# Shaping a nanobody against a bacterial DUF2344 protein

The target is a bacterial DUF2344 domain-containing protein, possibly a single domain of it. Its binding site spans helices, strands and loops, mixing small nonpolar side chains with charged ones.

Target sequence: MLRVRATFKKTGRAKYISHLDLNRCMLRTFRRSGLPIWYTEGFNPHPYYSFALALSLGFESECEILDFNITDDNMSMEEIRDRLNAVMPEGMGIISVAEQVQKITAIAKAEYSFSLSADSPDELLSEVEALIAAPEILIDKKTKKGIKTVDIKPDMEIISCTRSGNSVDIVMRLPAGTLTNYNPTLFCDALKKNGSGMFEAERFVRRAILCEDNSIFR

Starting nanobody (VHH): DVQLVESGGGLVQAGGSLRLSCAASGFTINDYYMYWGRQAPGKGREWVSGISPGLSITAYASSVKGRFTISRDNAKNTLYLQMNNLKPEDTALYYCAREVISRGSKEYYWGQGTQVTVSS

Computed backbone of the complex, before any changes:
């Protein structure tokens, strides 16, 4: 049995496919591919597959991870890729296929890029820089016990912050995995709480899925 | 061995200037968030200014913005605070700090501080 890890893109129109709909889409895709995928046992057998991380609605990526097993030990990784790509929806595609190496519990972080734009881009940049270099980054988080103010600075690693025309382009790393999975929209929430709130956030892209040591998850 | 040693404090008249230095050893200053803080007699600690690792993104408390400038010299592994147009309310013990973020937790390593006294 081949234990397969596929890297796939979700871009363009496909960024608006919810994670729930993505699960339905992949079930249909596996059935149409004709691949000898391993099925779950029990009352209602279905193709066994899992996504390493959910991708938020409206985010793009070329690094998403899909795990599954192929019962034909002689099937090539190239054939697996090609059969899936023949039936993938528009905006989705398999970039690479390989044997699973690391357990999904080795995922610790994800790297994201996004853009902030405003009518006053100099003021926006000043607010962004003040937030990045401050000793704390505060948001209001809704809990079962009510609204709680939390400092998310321990959870954010800023990789770059650059001005581009009327926008501020940010690259950051955030906790990711089965227990904790933070979105870059948390930074946007902090910017709204601690600044004027006069900006639009767009072009969210997951750039990489990382281990604790910042190596690429594989 | 992590060490932060502040210097450059002293007595200065209002409107004057001072430049504080923080010599770092045991680590590379450019790899960490670095801060200046201050503590006036009978008051709690106040954050003054910060600088990001690698990117040289800076921020300032509203009470010092436009008068103080944080910088670093990576070749000398030294953090600076240029203080201009000093006011009596700037009188405090000034110290630098290194922030360490590990697994969602913040920790700080503090220097011993250098006294700044601004006379009216």
């Amino acid at each position: 049995m081949l234990r397969v890890r596929a890297t796939f893109k979700k871009t363009g129109r496909a960024k608006y496919i919810s994670h729930l709909d993505l699960n339905r889409c992949m079930l249909r895709t596996f059935r149409r591919s004709g691949l000898p995928i391993w099925y779950t046992e029990g009352f209602n057998p279905h193709p066994y597959y899992s996504f390493a991380l959910a991708l938020s609605l409206g985010f793009e990526s070329e690094c998403e991870i899909l795990d599954f097993n192929i019962t034909d030990d002689n099937m090539s990784m190239e054939e697996i890729r090609d059969r899936l790509n023949a039936v993938m929806p528009e905006g989705m595609g398999i970039i690479s296929v390989a044997e699973q190496v690391q357990k999904i519990t080795a995922i610790a972080k994800a790297e994201y890029s996004f853009s902030l734009s405003a009518d006053s881009p100099d003021e926006l940049l000043s607010e962004v820089e003040a937030l990045i270099a401050a000793p704390e980054i505060l948001i209001d988080k809704k809990t079962k016990k009510g609204i709680k103010t939390v400092d998310i600075k321990p959870d954010m690693e800023i990789i770059s912050c650059t001005r581009s025309g009327n926008s501020v382009d940010i690259v950051m790393r955030l906790p990711a995995g089965t227990l904790t999975n933070y979105n870059p929209t948390l930074f946007c929430d902090a910017l709204k709480k601690n600044g004027s709130g006069m900006f639009e956030a767009e072009r969210f892209v997951r750039r990489a899925i990382l281990c604790e040591d910042n190596s690429i998850f594989r | 061995d992590v060490q932060l040693v502040e210097s450059g404090g002293g007595l200065v008249q209002a409107g004057g200037s001072l430049r504080l230095s923080c010599a770092a050893s045991g680590f590379t200053i450019n790899d960490y968030y670095m801060y200046w803080g201050r503590q006036a007699p009978g008051k709690g600690r106040e954050w003054v200014s910060g600088i990001s690792p690698g990117l040289s993104i800076t921020a300032y408390a509203s009470s010092v913005k436009g008068r103080f400038t944080i910088s670093r010299d990576n070749a000398k592994n030294t953090l600076y605070l240029q203080m201009n147009n000093l006011k009596p309310e700037d009188t405090a013990l000034y110290y630098c700090a290194r922030e360490v973020i590990s697994r969602g937790s913040k920790e700080y390593y503090w220097g011993q501080g250098t006294q700044v006294t601004v006379s009216s």

All structures and binding effects here are computed rather than measured, and may be mistaken. Numbering runs sequentially along each chain, without an antibody scheme. Each design modifies the best so far, called the parent sequence.

## Gly104 to Lys

Gly104, in the binder's CDR3 loop, only grazes target Pro154. If lysine is introduced here, binding is predicted to weaken. No reliable pose emerges; the loop may need glycine's flexibility or small size. The swap is dropped.

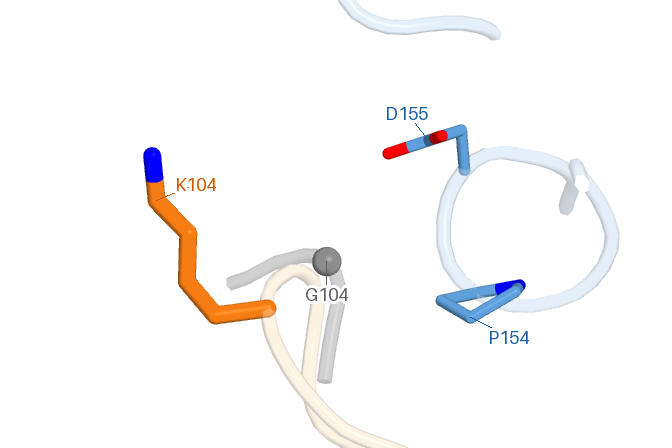
Gly104 to Lys, overlaid on the parent pose, with the old residue gray, the new orange, and target Pro154 and Asp155 blue. These views use one predicted model apiece and draw its polar contacts as dashes; some don't hold up in repeat predictions, and the text doesn't count them.

## Tyr33 to Trp, Tyr35 to Val, Gly104 to Ile

In CDR1, Tyr33 rests against target Lys153, while Tyr35 hydrogen-bonds to that lysine and contacts target Pro135. Gly104 skims target Pro154. For predicted binding, these swaps are very harmful. The binder finds no convincing placement, and the parent sequence stands. Losing Tyr35's ring and hydroxyl is a plausible cause, though not an isolated one.

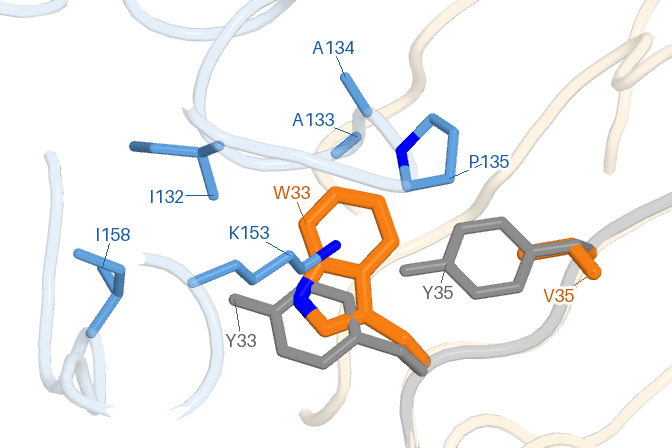
Tyr33 to Trp and Tyr35 to Val, overlaid on the parent pose near target Pro135 and Lys153.

## Ala59 to Asn

Ala59, in CDR2, nestles against Ala130 and Ala133 of a target helix. Modelling asparagine here gives severely impaired binding. The pose becomes uncertain, suggesting that this close nonpolar fit cannot accommodate a larger, polar group. Alanine stays.

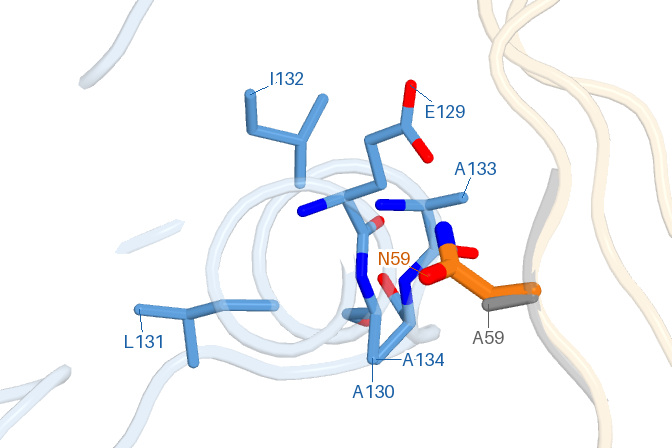
Ala59 to Asn, overlaid on the parent pose near target Ala130 and Ala133.

## Tyr33 to Phe

Binder Tyr33 lies against target Lys153. With phenylalanine in its place, affinity is expected to increase. The ring keeps that contact and adds target Ile132, while binder Tyr35 gains target Ala134. Removing the hydroxyl may let the ring settle against nonpolar surface in this background. This design becomes the parent sequence.

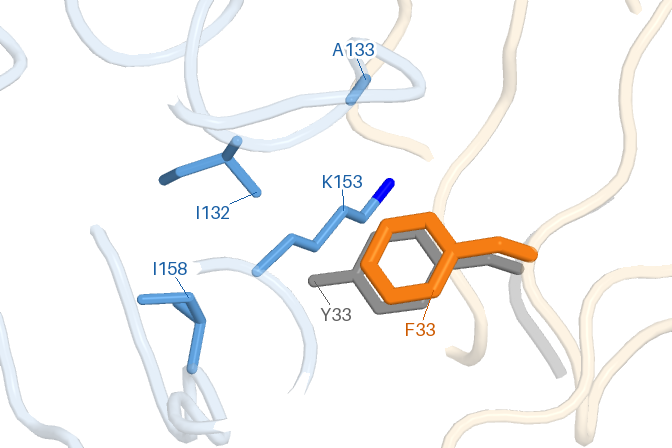
Tyr33 to Phe, beside target Ile132 and Lys153.

## Lys106 to Arg

Lys106, in CDR3, engages the target through a hydrogen bond to the Pro135 backbone, a salt bridge with Asp151 and contact with Pro154. The predicted effect of arginine is much weaker binding. No dependable pose remains. Since the charge is preserved, the bulkier guanidinium group may be the difficulty. Lysine is kept.

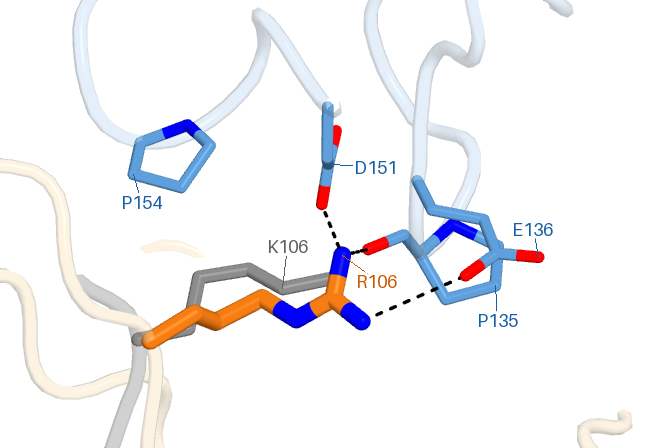
Lys106 to Arg, beside target Pro135, Asp151 and Pro154.

## Ile57 to Phe, Lys106 to Asn, Tyr108 to Trp

Ile57, in CDR2, leans on target Glu129 and Ile132. In CDR3, Lys106 links target Pro135, Asp151 and Pro154, and Tyr108 brushes Pro135. The modelled interaction with this variant suffers, and it is set aside.

Phe57 adds target Cys161, Trp108 settles on Pro135, and the binder's Gly104 backbone bonds to target Asp155. However, Asn106 makes only a hydrogen bond to Asp151, and binder Trp47 and Ile101 lose target Ala134 and Lys153, respectively. The added packing may not repay the lost salt bridge.

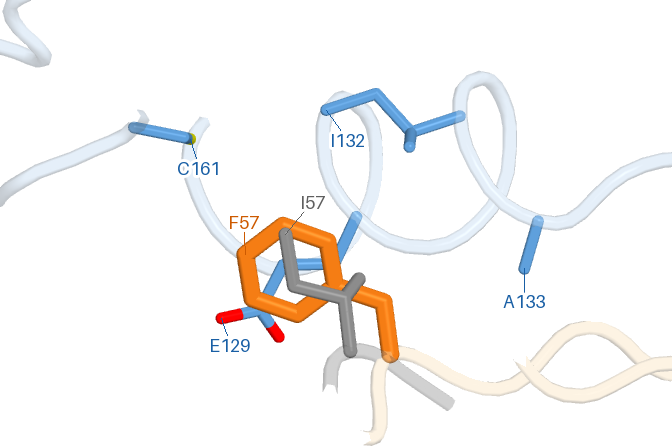
Ile57 to Phe, beside target Glu129, Ile132 and Cys161.

## Thr58 to Val

Thr58, in CDR2, scarcely reaches target Glu129, Ala130 and Ala133. If valine is introduced, binding is predicted to stay about the same. The similarly sized valine is just as peripheral, so the hydroxyl probably contributes little. The parent sequence is unchanged.

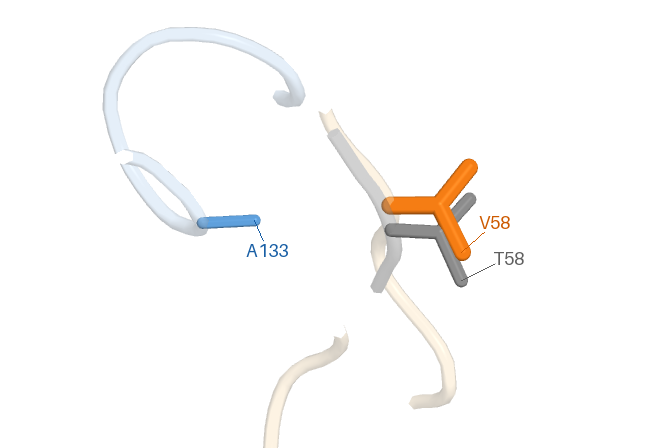
Thr58 to Val, beside target Ala133.

## Leu55 to Phe, Ile57 to Leu, Arg103 to Val

In CDR2, Leu55 contacts target Ser160, and Ile57 contacts target Glu129 and Ile132. Arg103, in CDR3, forms a salt bridge with target Glu212. For computed binding, the combination is highly detrimental. It yields no trustworthy pose and is discarded. Altered packing, lost charge or both could be responsible.

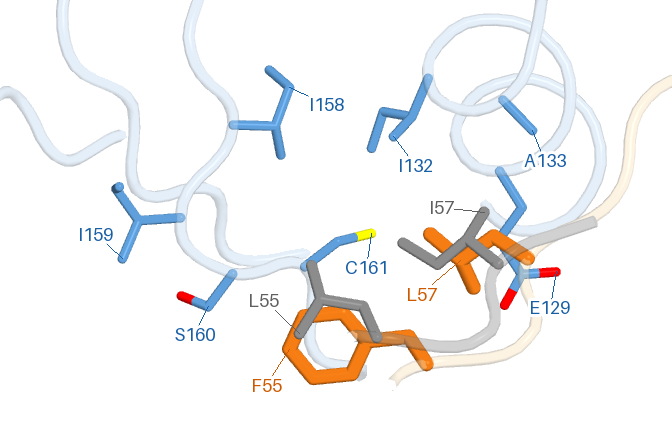
Ile57 to Leu and Leu55 to Phe, beside target Glu129, Ile132 and Ser160.

## Glu99 to Gln

Glu99, in CDR3, forms a salt bridge with target Lys153. Modelling glutamine here gives improved binding. Gln99 lies against Lys153 and hydrogen-bonds both to it and to the target's Pro135 backbone. An amide can donate as well as accept hydrogen bonds, which probably suits this pair of partners better than a carboxylate.

Elsewhere, binder Tyr35 bonds to the target's Ala133 backbone, binder Lys65 bonds to target Ser126, and binder Lys106 pairs with target Glu136, although framework Trp47 loses target Ala134. Gln99 joins Phe33 in the parent sequence.

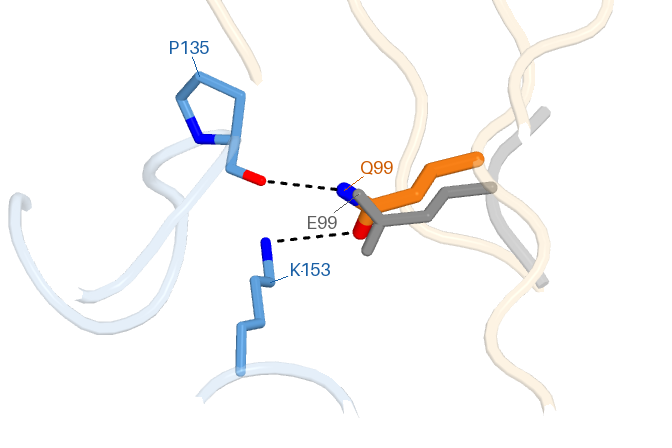
Glu99 to Gln, beside target Pro135 and Lys153.

## Arg103 to Lys

Binder Arg103 pairs with target Glu212. With lysine there, affinity is expected to fall sharply. Lys103 makes only glancing contact with target Asp155 and Glu212, suggesting that the salt bridge needs arginine's reach. Arginine stays.

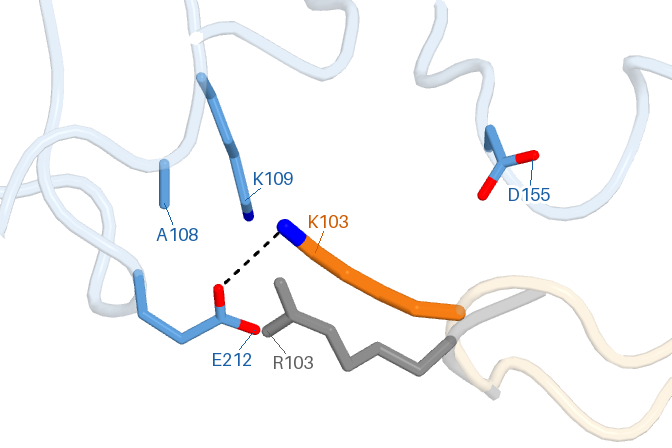
Arg103 to Lys, beside target Asp155 and Glu212.

## Phe33 to Tyr, Ile101 to Arg, Lys106 to Arg

Binder Phe33 now touches target Ala133 and Lys153, and Ile101, in CDR3, covers target Lys153 and Pro154. Lys106 bonds to target Pro135, Glu136 and Asp151. The predicted effect of these swaps is weaker binding, so none is kept.

Tyr33 contacts target Ile132 and Lys153, and binder Leu55 gains target Ile158, but Arg101 has no stable partner. Arg106 retains both salt bridges without the Pro135 backbone bond, and binder Gln99 loses both hydrogen bonds. A positive charge near Lys153 may be unsettling this network.

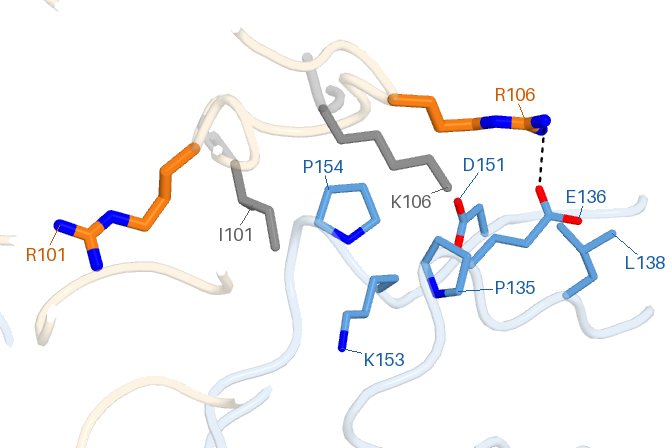
Lys106 to Arg and Ile101 to Arg, beside target Glu136, Asp151 and Lys153.

## Phe33 to Tyr, Gly54 to Arg, Ser105 to Thr

Binder Phe33 contacts target Ala133 and Lys153. Gly54, in CDR2, has no lasting contact, and Ser105, in CDR3, grazes target Pro154. The modelled interaction with this variant benefits, and all three swaps enter the parent sequence.

Tyr33 keeps only Lys153, Arg54 finds no steady partner, and Thr105 remains marginal. Binder Leu55 regains target Ser160, while binder Lys65 and Lys106 lose target Ser126 and Glu136, respectively. These contacts do not explain the gain, and no single swap can be credited.

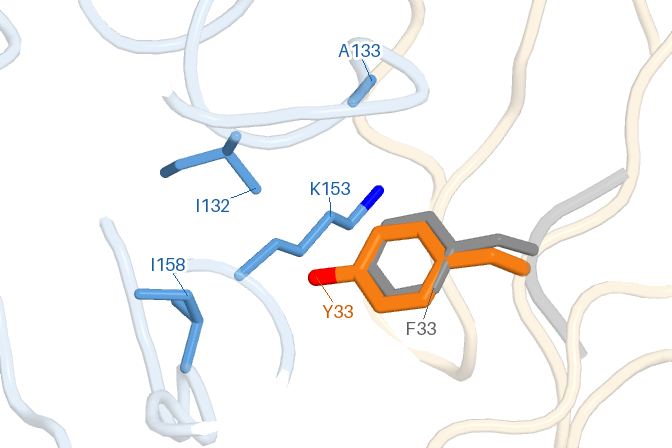
Phe33 to Tyr, beside target Ala133 and Lys153.

## Ile101 to Tyr

Binder Ile101 sits against target Lys153 and Pro154. If tyrosine is introduced, binding is predicted to weaken greatly. Both contacts persist, and binder Leu55 and Lys106 gain target Ile158 and Glu136, respectively. Yet binder Tyr35 loses its bond to target Ala133, and binder Arg103 its bridge to target Glu212. The larger ring may shift the binder away from these partners. Isoleucine is retained.

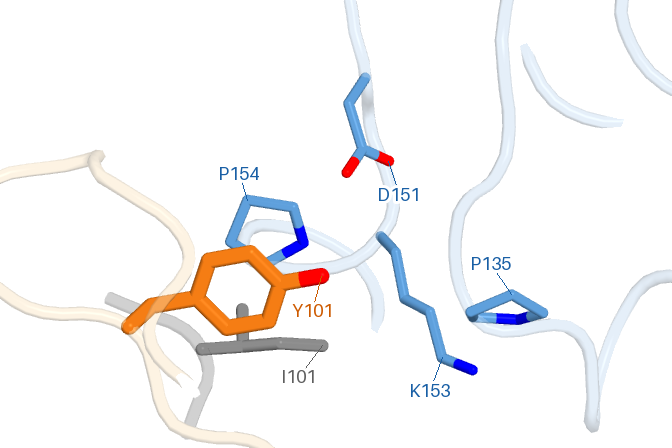
Ile101 to Tyr, with the parent overlaid on the new pose near target Lys153 and Pro154.

## Ile57 to Thr

Binder Ile57 rests on target Glu129 and Ile132. For predicted binding, threonine is very harmful. No reliable pose is found, perhaps because a smaller, polar side chain covers the helix poorly. The swap is dropped.

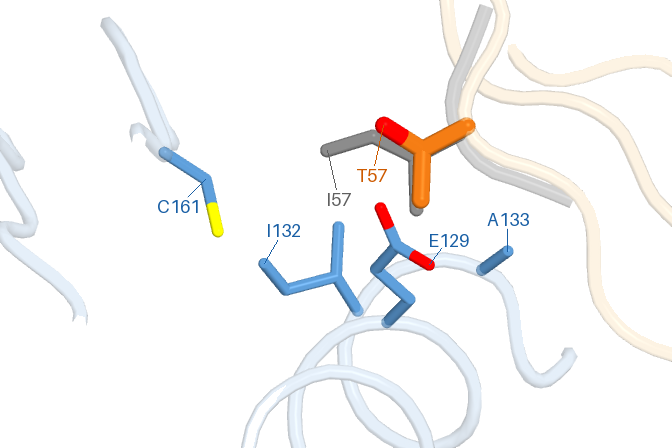
Ile57 to Thr, overlaid on the parent pose near target Glu129 and Ile132.

## Tyr33 to Lys, Tyr35 to Phe, Ser102 to Gly

Binder Tyr33 contacts target Lys153. Tyr35 lies on target Ala134 and Pro135 and hydrogen-bonds to Lys153 and the Ala133 and Ala134 backbone. Ser102, in CDR3, skims target Pro154. Modelling these swaps gives severely impaired binding. Placement becomes uncertain, and the parent sequence stands. Losing Tyr35's hydroxyl and setting a lysine beside target Lys153 are both plausible causes.

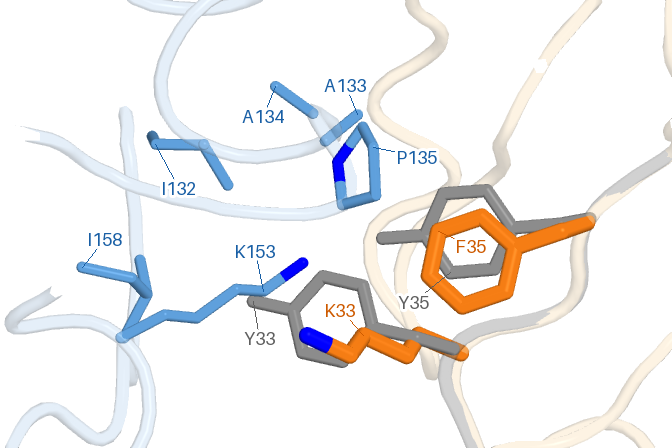
Tyr33 to Lys and Tyr35 to Phe, overlaid on the parent pose near target Ala134, Pro135 and Lys153.

## Gly54 to Arg, Glu99 to Gln and Ser105 to Thr together

The best design overall differs from the start by these three swaps, with position 33 back at tyrosine. Its predicted binding is far better than the starting nanobody's, and its interface is modelled with confidence.

Final sequence: DVQLVESGGGLVQAGGSLRLSCAASGFTINDYYMYWGRQAPGKGREWVSGISPRLSITAYASSVKGRFTISRDNAKNTLYLQMNNLKPEDTALYYCARQVISRGTKEYYWGQGTQVTVSS

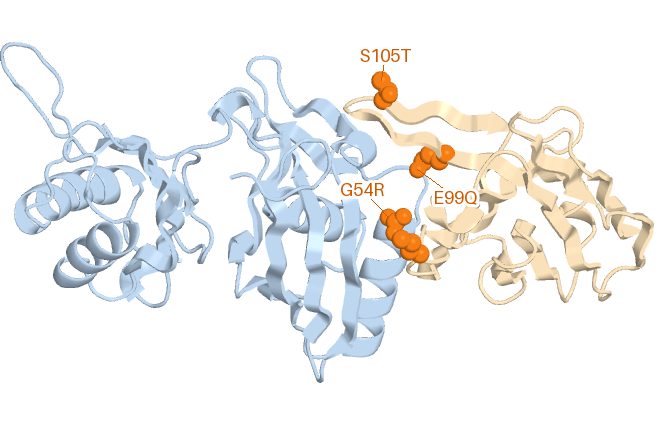
The final complex, with the target pale blue, the binder pale orange, and binder Arg54, Gln99 and Thr105 as orange spheres.

The predictions favor a binder that surrounds target Pro135 and Lys153 with hydrogen bonds, supplied by Tyr35's hydroxyl, Gln99's amide and Lys106's amine, which also pairs with target Asp151. Packing around them comes from Tyr or Phe at binder position 33, Trp47 and the aliphatic Ile101. In CDR2, they favor nonpolar Ile57 and small Ala59 against the target helix, with Leu55 on target Ser160. In CDR3, the long Arg103 is preferred for reaching target Glu212.

They disfavor polar replacements at binder positions 57 and 59, tyrosine at 101 and a large side chain at 104. They also warn against exchanging lysine and arginine at 103 or 106, where shape appears to matter even when charge is preserved.